# A minibinder for 1,4-dihydroxy-2-naphthoyl-CoA hydrolase

The target is 1,4-dihydroxy-2-naphthoyl-CoA hydrolase, a thioesterase from Pseudomonadaceae. Its site spans an exposed strand edge, the loop leading into it, and a neighbouring helical surface that includes the C-terminus.

Target sequence: MAEREELIDIGLTLASRGELMPDAVFVSRTILFGDCDPAGVVYTPRFSHFAVEAIGVALDRWVGGPGLRAVMSFNILPPVRAMSIELLSPLTWDDEMTIKVGVARLGEHSFTFLVEGVVGEGVLSFTANVTHVCVSPESKEVVPIPAPLRALLS

The starting binder has 69 residues and meets the site with a short strand and two helices.

Starting sequence: RWRGRSTLDYPPMSDDDEERYAELAAEARRLLARAVEEGSEESLEELRRFMKEFKAFLSRAEERYRRRR

Backbone model:
Amino acid sequence: MAEREELIDIGLTLASRGELMPDAVFVSRTILFGDCDPAGVVYTPRFSHFAVEAIGVALDRWVGGPGLRAVMSFNILPPVRAMSIELLSPLTWDDEMTIKVGVARLGEHSFTFLVEGVVGEGVLSFTANVTHVCVSPESKEVVPIPAPLRALLS
Amino acid sequence: RWRGRSTLDYPPMSDDDEERYAELAAEARRLLARAVEEGSEESLEELRRFMKEFKAFLSRAEERYRRRR
């Protein structure tokens, strides 16, 4: 019981610590009609799409160019190992969401982004923790974060 | 401003901040290329220090934009 709540709390803590993410990058996202289900709110699986796309934009921003290509140039693939998403308030089409992306954790072989979607005057819509692991394209084994990538994410 | 094919976009910045971003982004690419090519502790530390400064700039530029709207 307590250990399950601690894991949830860690995710919630990371998500609710958007203000503790001082070097976050912001990404604008207009919610489209096509993002929504028949009830007029965003279709739940779309939130994983928002998170992953926003991470890509943040990487582009930090590199000043194609961010994923830069990461792969370190001779690693960065598959997502785990993703957690908390849905906090509904979104509908024409909402303008601001998505904050920051690096929440740098491990030895993995790194975690914290992603927060905000609408209006600070209404938190969703949070996500997205953990990537570094894998060698050649051996398919988990490898340490390459030093240039660690420096880029610092 | 309308960029076309995606609903995801960078938040707008002032013209001065956009020009500064272009300069810093070019420097980020140069330092990254150097870190990959040389792999020295000096090149990695230079990249690390620069990235902290660059990310701080991005945060302030976006905050300036949001406050002036």
């Amino acid at each position: 019981m307590a250990e399950r709540e601690e894991l949830i709390d860690i995710g919630l803590t990371l998500a609710s610590r958007g203000e503790l993410m001082p070097d976050a990058v912001f990404v604008s996202r207009t919610i489209l009609f096509g993002d929504c289900d028949p009830a007029g709110v965003v279709y739940t699986p779309r939130f994983s799409h928002f998170a992953v796309e926003a991470i890509g934009v943040a990487l582009d921003r930090w590199v000043g160019g194609p961010g994923l290509r830069a990461v792969m140039s370190f001779n690693i693939l960065p598959p997502v190992r785990a993703m957690s998403i908390e849905l906090l308030s509904p979104l509908t089409w024409d909402d303008e969401m601001t998505i904050k992306v920051g690096v929440a954790r740098l491990g030895e072989h993995s790194f975690t982004f914290l992603v927060e979607g905000v609408v209006g005057e600070g209404v938190l819509s969703f949070t996500a923790n997205v953990t990537h692991v570094c894998v060698s394209p050649e051996s398919k084994e988990v490898v340490p974060i390459p030093a240039p990538l660690r420096a880029l994410l610092s | 401003r309308w960029r076309g094919r995606s609903t995801l976009d960078y938040p707008p910045m002032s013209d001065d901040d956009e020009e500064r971003y272009a300069e810093l982004a070019a420097e980020a690419r140069r330092l990254l290329a150097r870190a990959v090519e040389e792999g020295s502790e000096e090149s990695l530390e230079e990249l690390r220090r620069f990235m902290k400064e660059f990310k701080a700039f991005l945060s302030r530029a976006e905050e300036r934009y949001r406050r002036r709207r």

All structures and changes in binding described here are computed predictions, not measurements. Each step makes a few swaps in the incumbent, the best design so far, and is compared with it. Swaps always refer to binder residues.

## The helices and the strand beside them

Step 1 pairs Arg29→Asp with Glu62→Arg and is expected to reduce affinity. In the first helix, binder residue 29 loses its hydrogen bond to the backbone of target Gly64. In the second, residue 62 gives up target Phe26 and a salt bridge with Arg61, bonding to the Gly18 backbone instead. The binder shifts to a different pose, and both charge reversals are dropped.

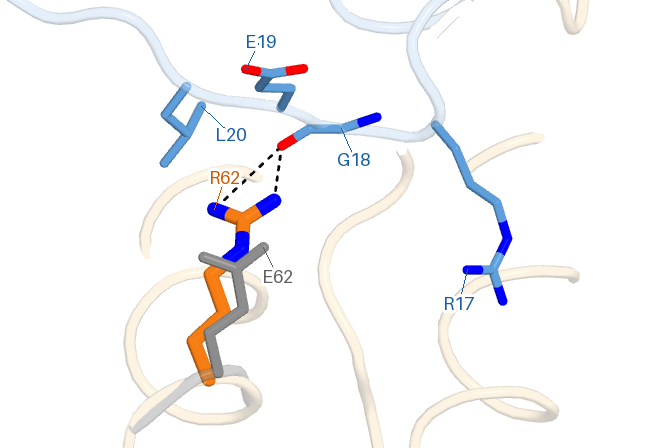
Glu62→Arg near target Arg17, Gly18 and Glu19, with the old binder laid onto the new pose (old side chain gray, new orange, target residues blue). Here and below, any dashes link polar atoms that lie close in one sampled model; some don't hold up in repeat predictions, and the text doesn't count them.

Step 2, Ala56→Arg with Glu62→Gln, is expected to enhance affinity. Binder Arg56 forms a salt bridge with target Asp23, which alanine only grazed. Binder Gln62 loses the bridge to target Arg61 but still lies against Phe26 and bonds to its backbone, while binder Ser59 gains a hydrogen bond to the backbone of target Ala24. Either swap could be responsible, and both enter the incumbent.

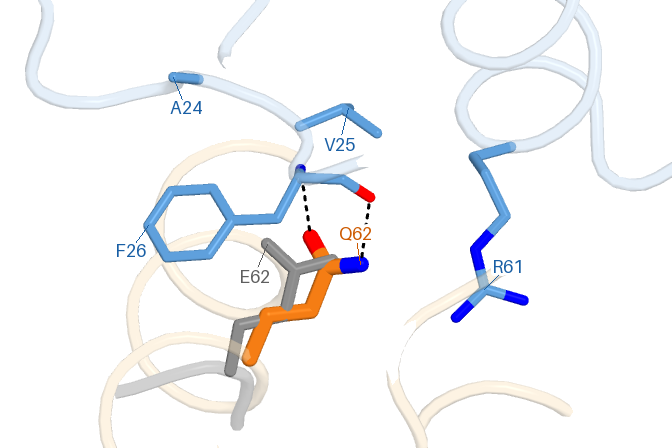
Glu62→Gln beside target Ala24, Val25, Phe26 and Arg61.

With Asp9→Ser and Met51→Trp, step 3 is far less likely to bind, by the model. Binder residue 9 keeps its backbone pairing with target Ser28. Binder Trp51 bonds to the backbone of target Trp62 but no longer packs against that residue as methionine did, and binder Lys55 and Ser59 lose some of their contacts. The bulky ring may unseat the second helix. Neither swap is kept.

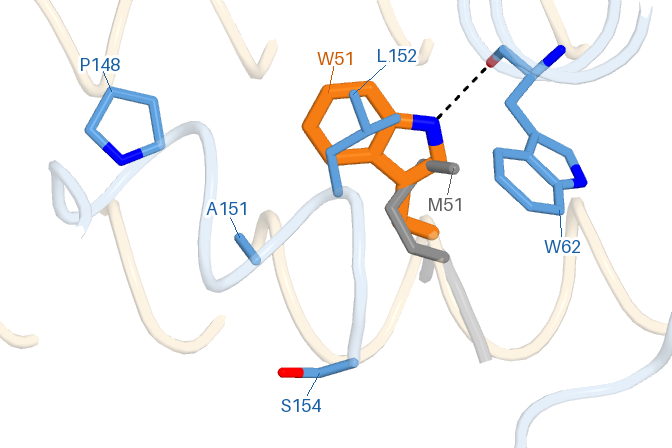
Met51→Trp among target Trp62, Ala151 and Leu152.

Step 4 makes Tyr10→Trp and Arg48→Leu, and predicted affinity falls sharply. In the incumbent, Tyr10 on the strand rests on target Val57 and Arg61, and Arg48 on the second helix rests on target Ala151 and Ser154. The variant cannot be placed reliably, so it offers no new contacts to explain the loss and is discarded.

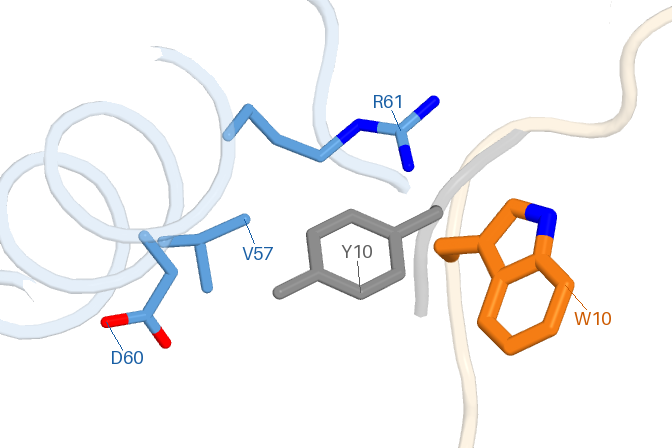
Tyr10→Trp laid onto the earlier design's pose, near target Val57, Asp60 and Arg61.

Ser59→Ile and Gln62→Arg, in step 5, are expected to reduce affinity greatly. Isoleucine lies against the target loop but has no hydroxyl to replace serine's hydrogen bonds to the Pro22 and Ala24 backbones. Binder Arg62 touches target Phe26 without bonding to its backbone, and binder Glu63 and Arg66 lose contact with that residue. The missing polar anchors are a likely cause. The incumbent stands.

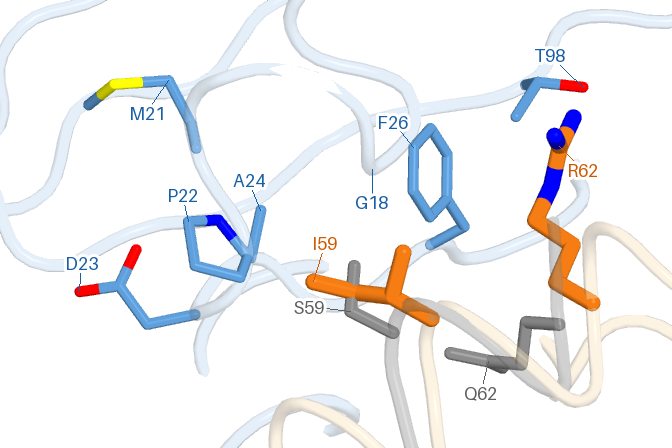
Ser59→Ile and Gln62→Arg by target Pro22, Asp23, Ala24 and Phe26.

## The N-terminal loop and the rim of the site

Step 6 introduces Thr7→Ile and Asp9→Ser, leaving predicted affinity about the same. Binder Ile7 stays against target Arg29 and Leu32 and adds a backbone hydrogen bond with Thr30. Binder Ser9 still pairs with target Ser28, as suits a contact made by the main chain. Neither is adopted, but this tolerance of serine points to Trp51 as the likelier problem in step 3.

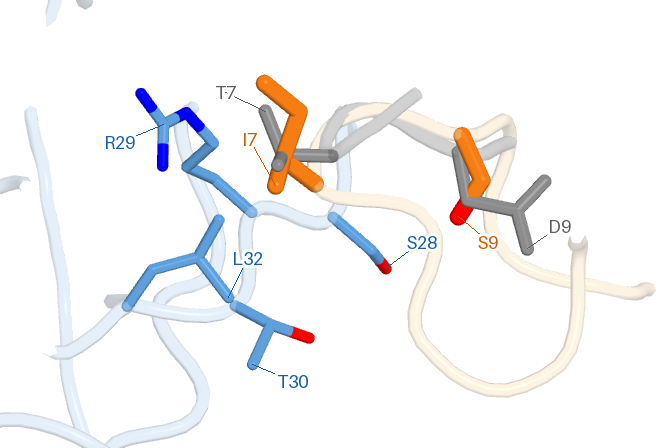
Thr7→Ile and Asp9→Ser along target Ser28, Arg29, Thr30 and Leu32.

Step 7 combines Arg5→Tyr, Arg56→Asn and Arg66→Met, and is about as likely to bind as the incumbent, by the model. Binder residue 5 has no lasting contact in either form, and Met66 leans on target Phe26 as arginine did. Binder Asn56 gives up the salt bridge to target Asp23, suggesting that this bridge contributes little. Nothing carries forward.

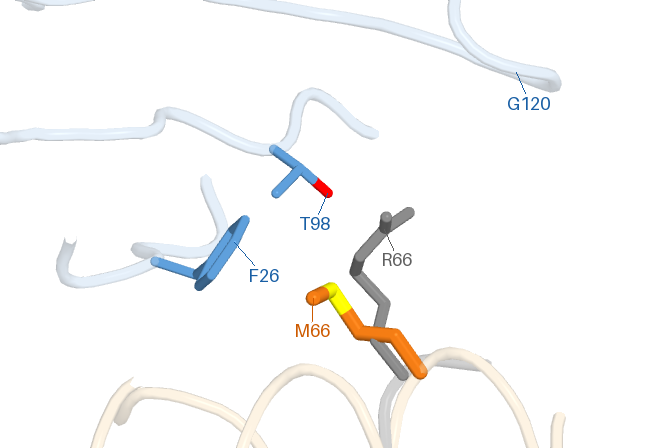
Arg66→Met near target Phe26, Thr98 and Gly120.

In step 8, Thr7→Arg and Arg29→His are expected to reduce affinity. Binder His29 keeps the hydrogen bond to the backbone of target Gly64, adds a bond to Val63 and packs against both. Binder Arg7, however, leaves target Arg29 and Leu32 and only skims Ser28. Repulsion between the arginines may outweigh histidine's added contacts, and the pair is set aside.

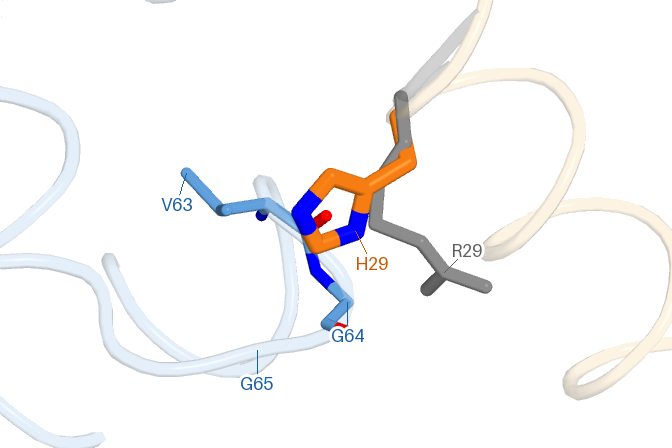
Arg29→His beside target Val63, Gly64 and Gly65.

## Around the target's C-terminal helix

Leu44→Met, Arg48→Tyr and Lys55→Leu make step 9 much less likely to bind, by the model. In the incumbent, Leu44 covers target Ala147 and Pro148, Arg48 meets target Ala151 and Ser154, and Lys55 bonds to the backbone of target Leu152, Leu153 and Ser154. Leucine cannot cap a helix end as lysine's amino group can, but with no dependable pose and several swaps, that explanation is tentative. All are dropped.

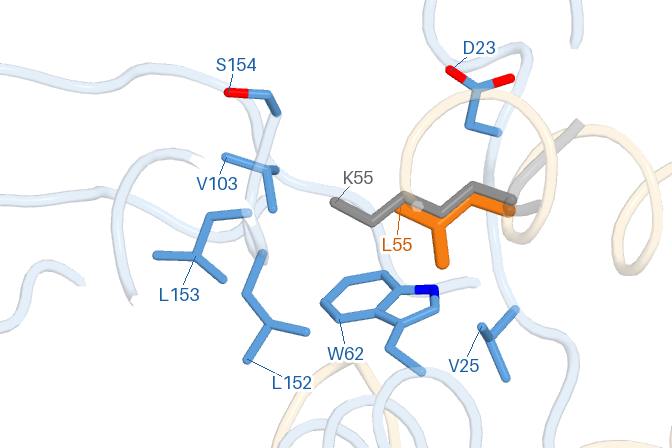
Lys55→Leu laid onto the earlier design's pose, near target Asp23, Trp62 and Leu152 to Ser154.

Step 10 tries Met13→Phe with Leu32→Lys, and a large loss of affinity is expected. The incumbent's Met13, in a loop, only brushes target Arg61, while its Leu32, in the first helix, sits against target Phe74. A charge on that hydrophobic patch could be costly, though the variant's placement is too uncertain to confirm this. The incumbent is unchanged.

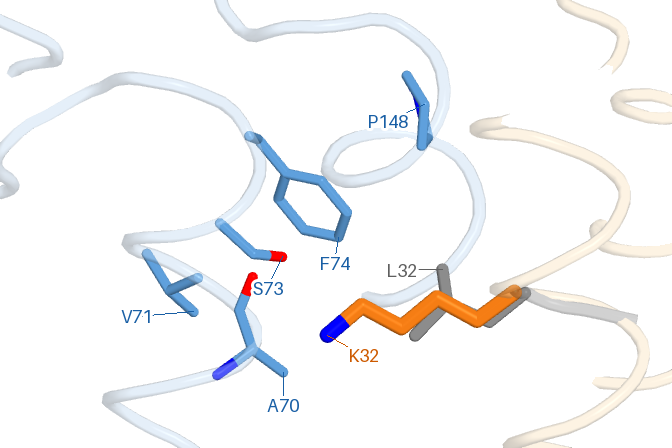
Leu32→Lys laid onto the earlier design's pose, near target Val71, Phe74 and Pro148.

## The strand pairing and the second helix

Step 11, Leu8→Arg with Tyr10→Pro, is more likely to bind, by the model. Binder Leu8 lay against target Val27, Arg29, Glu53 and Val57, whereas arginine hardly reaches Gly56 and Val57. Binder Pro10 retains tyrosine's contact with target Arg61 but not with Val57. These sparser contacts do not explain the gain, although proline may stiffen the strand in a useful shape. This variant becomes the incumbent.

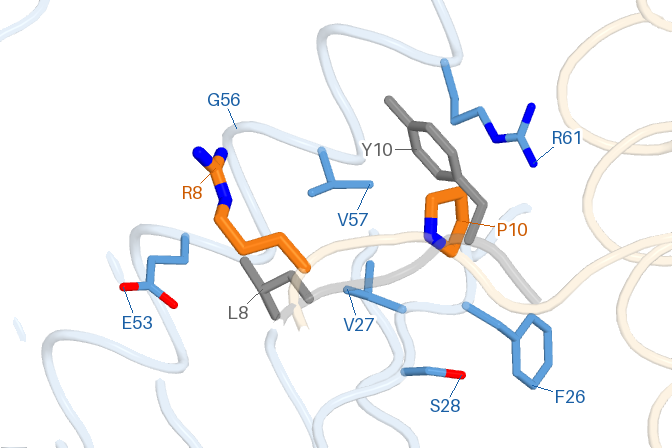
Leu8→Arg and Tyr10→Pro near target Val27, Glu53, Gly56, Val57 and Arg61.

Thr7→Val and Met51→Asn follow in step 12 and are expected to reduce affinity steeply. Binder Val7 stays on target Arg29 and adds Glu53. Binder Asn51 bonds to the backbone of target Ala151 but abandons methionine's packing on Trp62 and Leu152. Together with step 3, this suggests that position 51 needs a flexible, nonpolar side chain of moderate size. Both swaps are rejected.

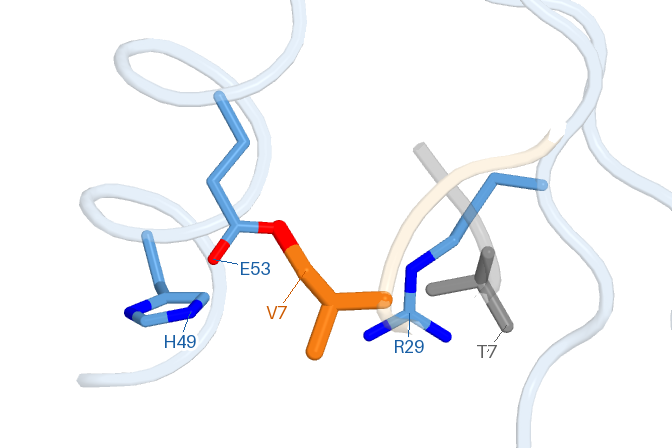
Thr7→Val near target Arg29, His49 and Glu53, with the old binder laid onto the new pose.

Step 13 brings Leu58→Phe and Ser59→Leu, which the model finds far less likely to bind. Binder Phe58 keeps target Arg61 and also reaches Val25. Binder Leu59 touches target Pro22 and Phe26 but forfeits serine's hydrogen bonds to the loop backbone. As in step 5, a larger hydrophobic group seems a poor substitute for the hydroxyl, though neither step isolates it. The incumbent stays.

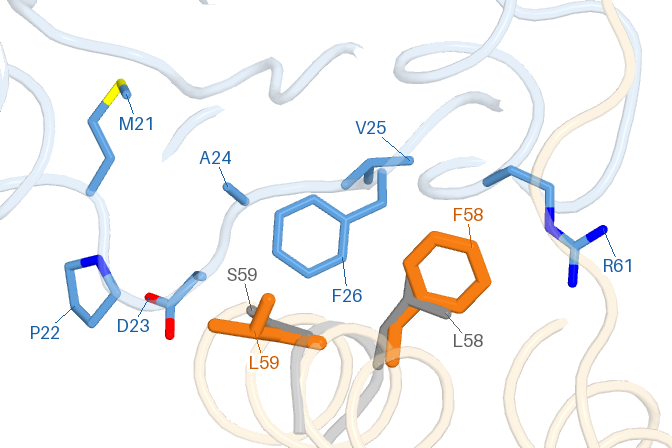
Leu58→Phe and Ser59→Leu beside target Pro22, Ala24, Val25, Phe26 and Arg61.

In step 14, Arg8→Val, Pro11→Val and Arg56→Ala are expected to enhance affinity. Unlike proline, valine has a backbone NH and favors strands. Binder Val11 now makes a backbone hydrogen bond with target Phe26 and packs along Phe26, Val27 and Ser28. Binder Val8 settles on target Glu53, and binder Thr7 gains backbone pairing with target Thr30. Binder residue 56 only grazes the target loop before and after. Longer strand pairing plausibly explains the gain, though no swap is tested alone, and all three are kept.

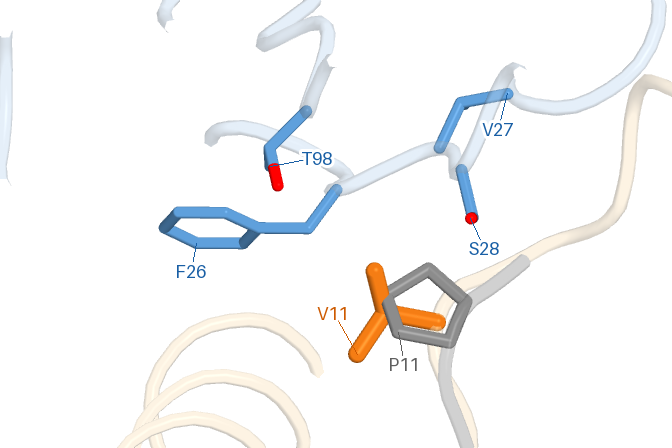
Pro11→Val with target Phe26, Val27, Ser28 and Thr98.

## The flanks of the interface

Step 15, Leu44→Val with Arg48→Gly, makes little difference to expected affinity. Binder Val44 keeps target Ala147 but loses Pro148, which binder Ala35 now touches. Binder Gly48 surrenders nearly all of arginine's contact with target Ala151 and Ser154. Long side chains appear dispensable at this end of the helix, and the incumbent is retained.

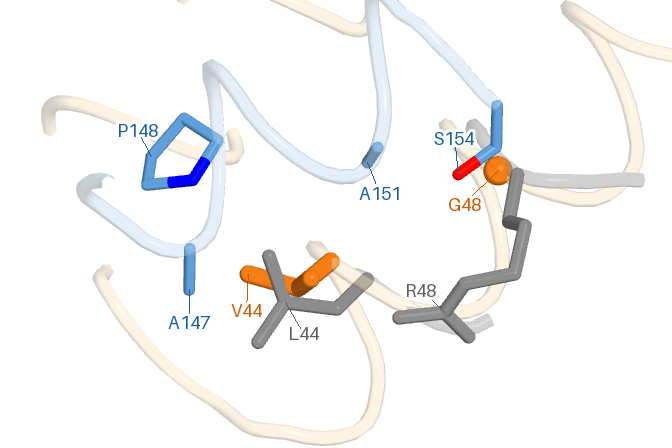
Leu44→Val and Arg48→Gly facing target Ala147, Pro148, Ala151 and Ser154.

With Thr7→Val, Leu58→Ile and Arg64→Glu, step 16 is about equally likely to bind, by the model. Binder Val7 preserves the pairing with target Thr30 and the contact with Leu32, and adds Arg29. Binder Ile58 rests on target Arg61 as leucine did, and binder residue 64 has no stable contact either way. The contacting side chains keep their size, which may explain the tie. None of the swaps is taken up.

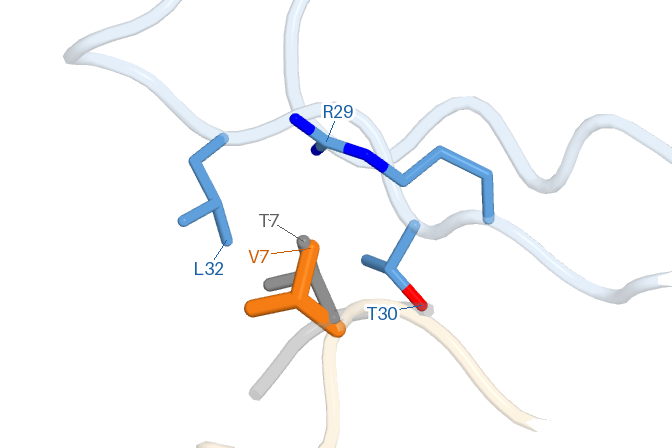
Thr7→Val beside target Arg29, Thr30 and Leu32.

Step 17 applies Leu44→Val and Ala56→Arg, and predicted affinity holds roughly level. Binder Val44 again releases target Pro148, which binder Ala35 and Leu47 pick up. Binder Arg56 only brushes target Asp23, with no salt bridge, another sign that this position matters little. The incumbent remains.

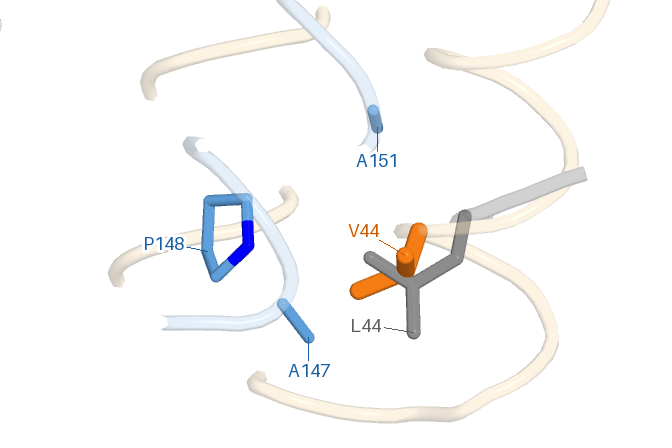
Leu44→Val near target Ala147, Pro148 and Ala151.

## The whole interface

The best design comes from step 14 and is far more likely to bind than the start, by the model, with a confidently predicted interface. Its net swaps are Leu8→Val, Tyr10→Pro, Pro11→Val and Glu62→Gln, position 56 having returned to alanine.

Final sequence: RWRGRSTVDPVPMSDDDEERYAELAAEARRLLARAVEEGSEESLEELRRFMKEFKAFLSRAQERYRRRR

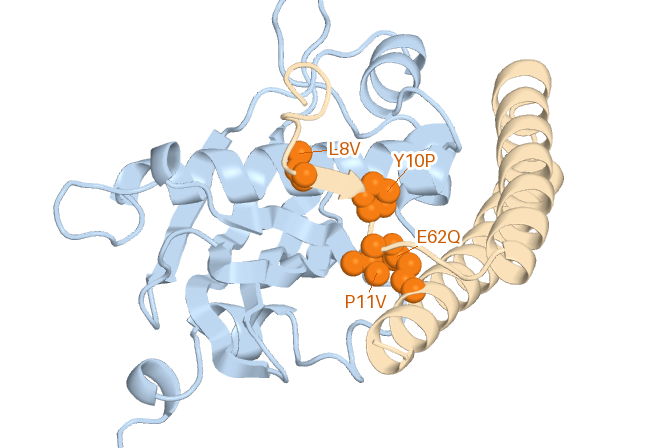
The final complex, with the target pale blue, the binder pale orange and side chains that differ from the start as orange spheres.

The predictions favor a binder whose backbone at positions 7, 9 and 11 pairs with target Thr30, Ser28 and Phe26. That segment does well with threonine, valine or isoleucine at 7, valine at 8 and 11, and proline at 10.

On the helices, they favor nonpolar packing by binder Leu32 on target Phe74 and by binder Met51 on target Trp62 and Leu152. They also favor polar side chains that bond to exposed target backbone: binder Lys55 at the target's C-terminus, Ser59 at its loop and Gln62 at its strand edge. Binder positions 44, 48 and 56 tolerate small residues.

The swaps to avoid, each inferred from combined changes, are arginine at 7 or 62, lysine at 32, tryptophan or asparagine at 51, and hydrophobic replacements for Lys55 or Ser59.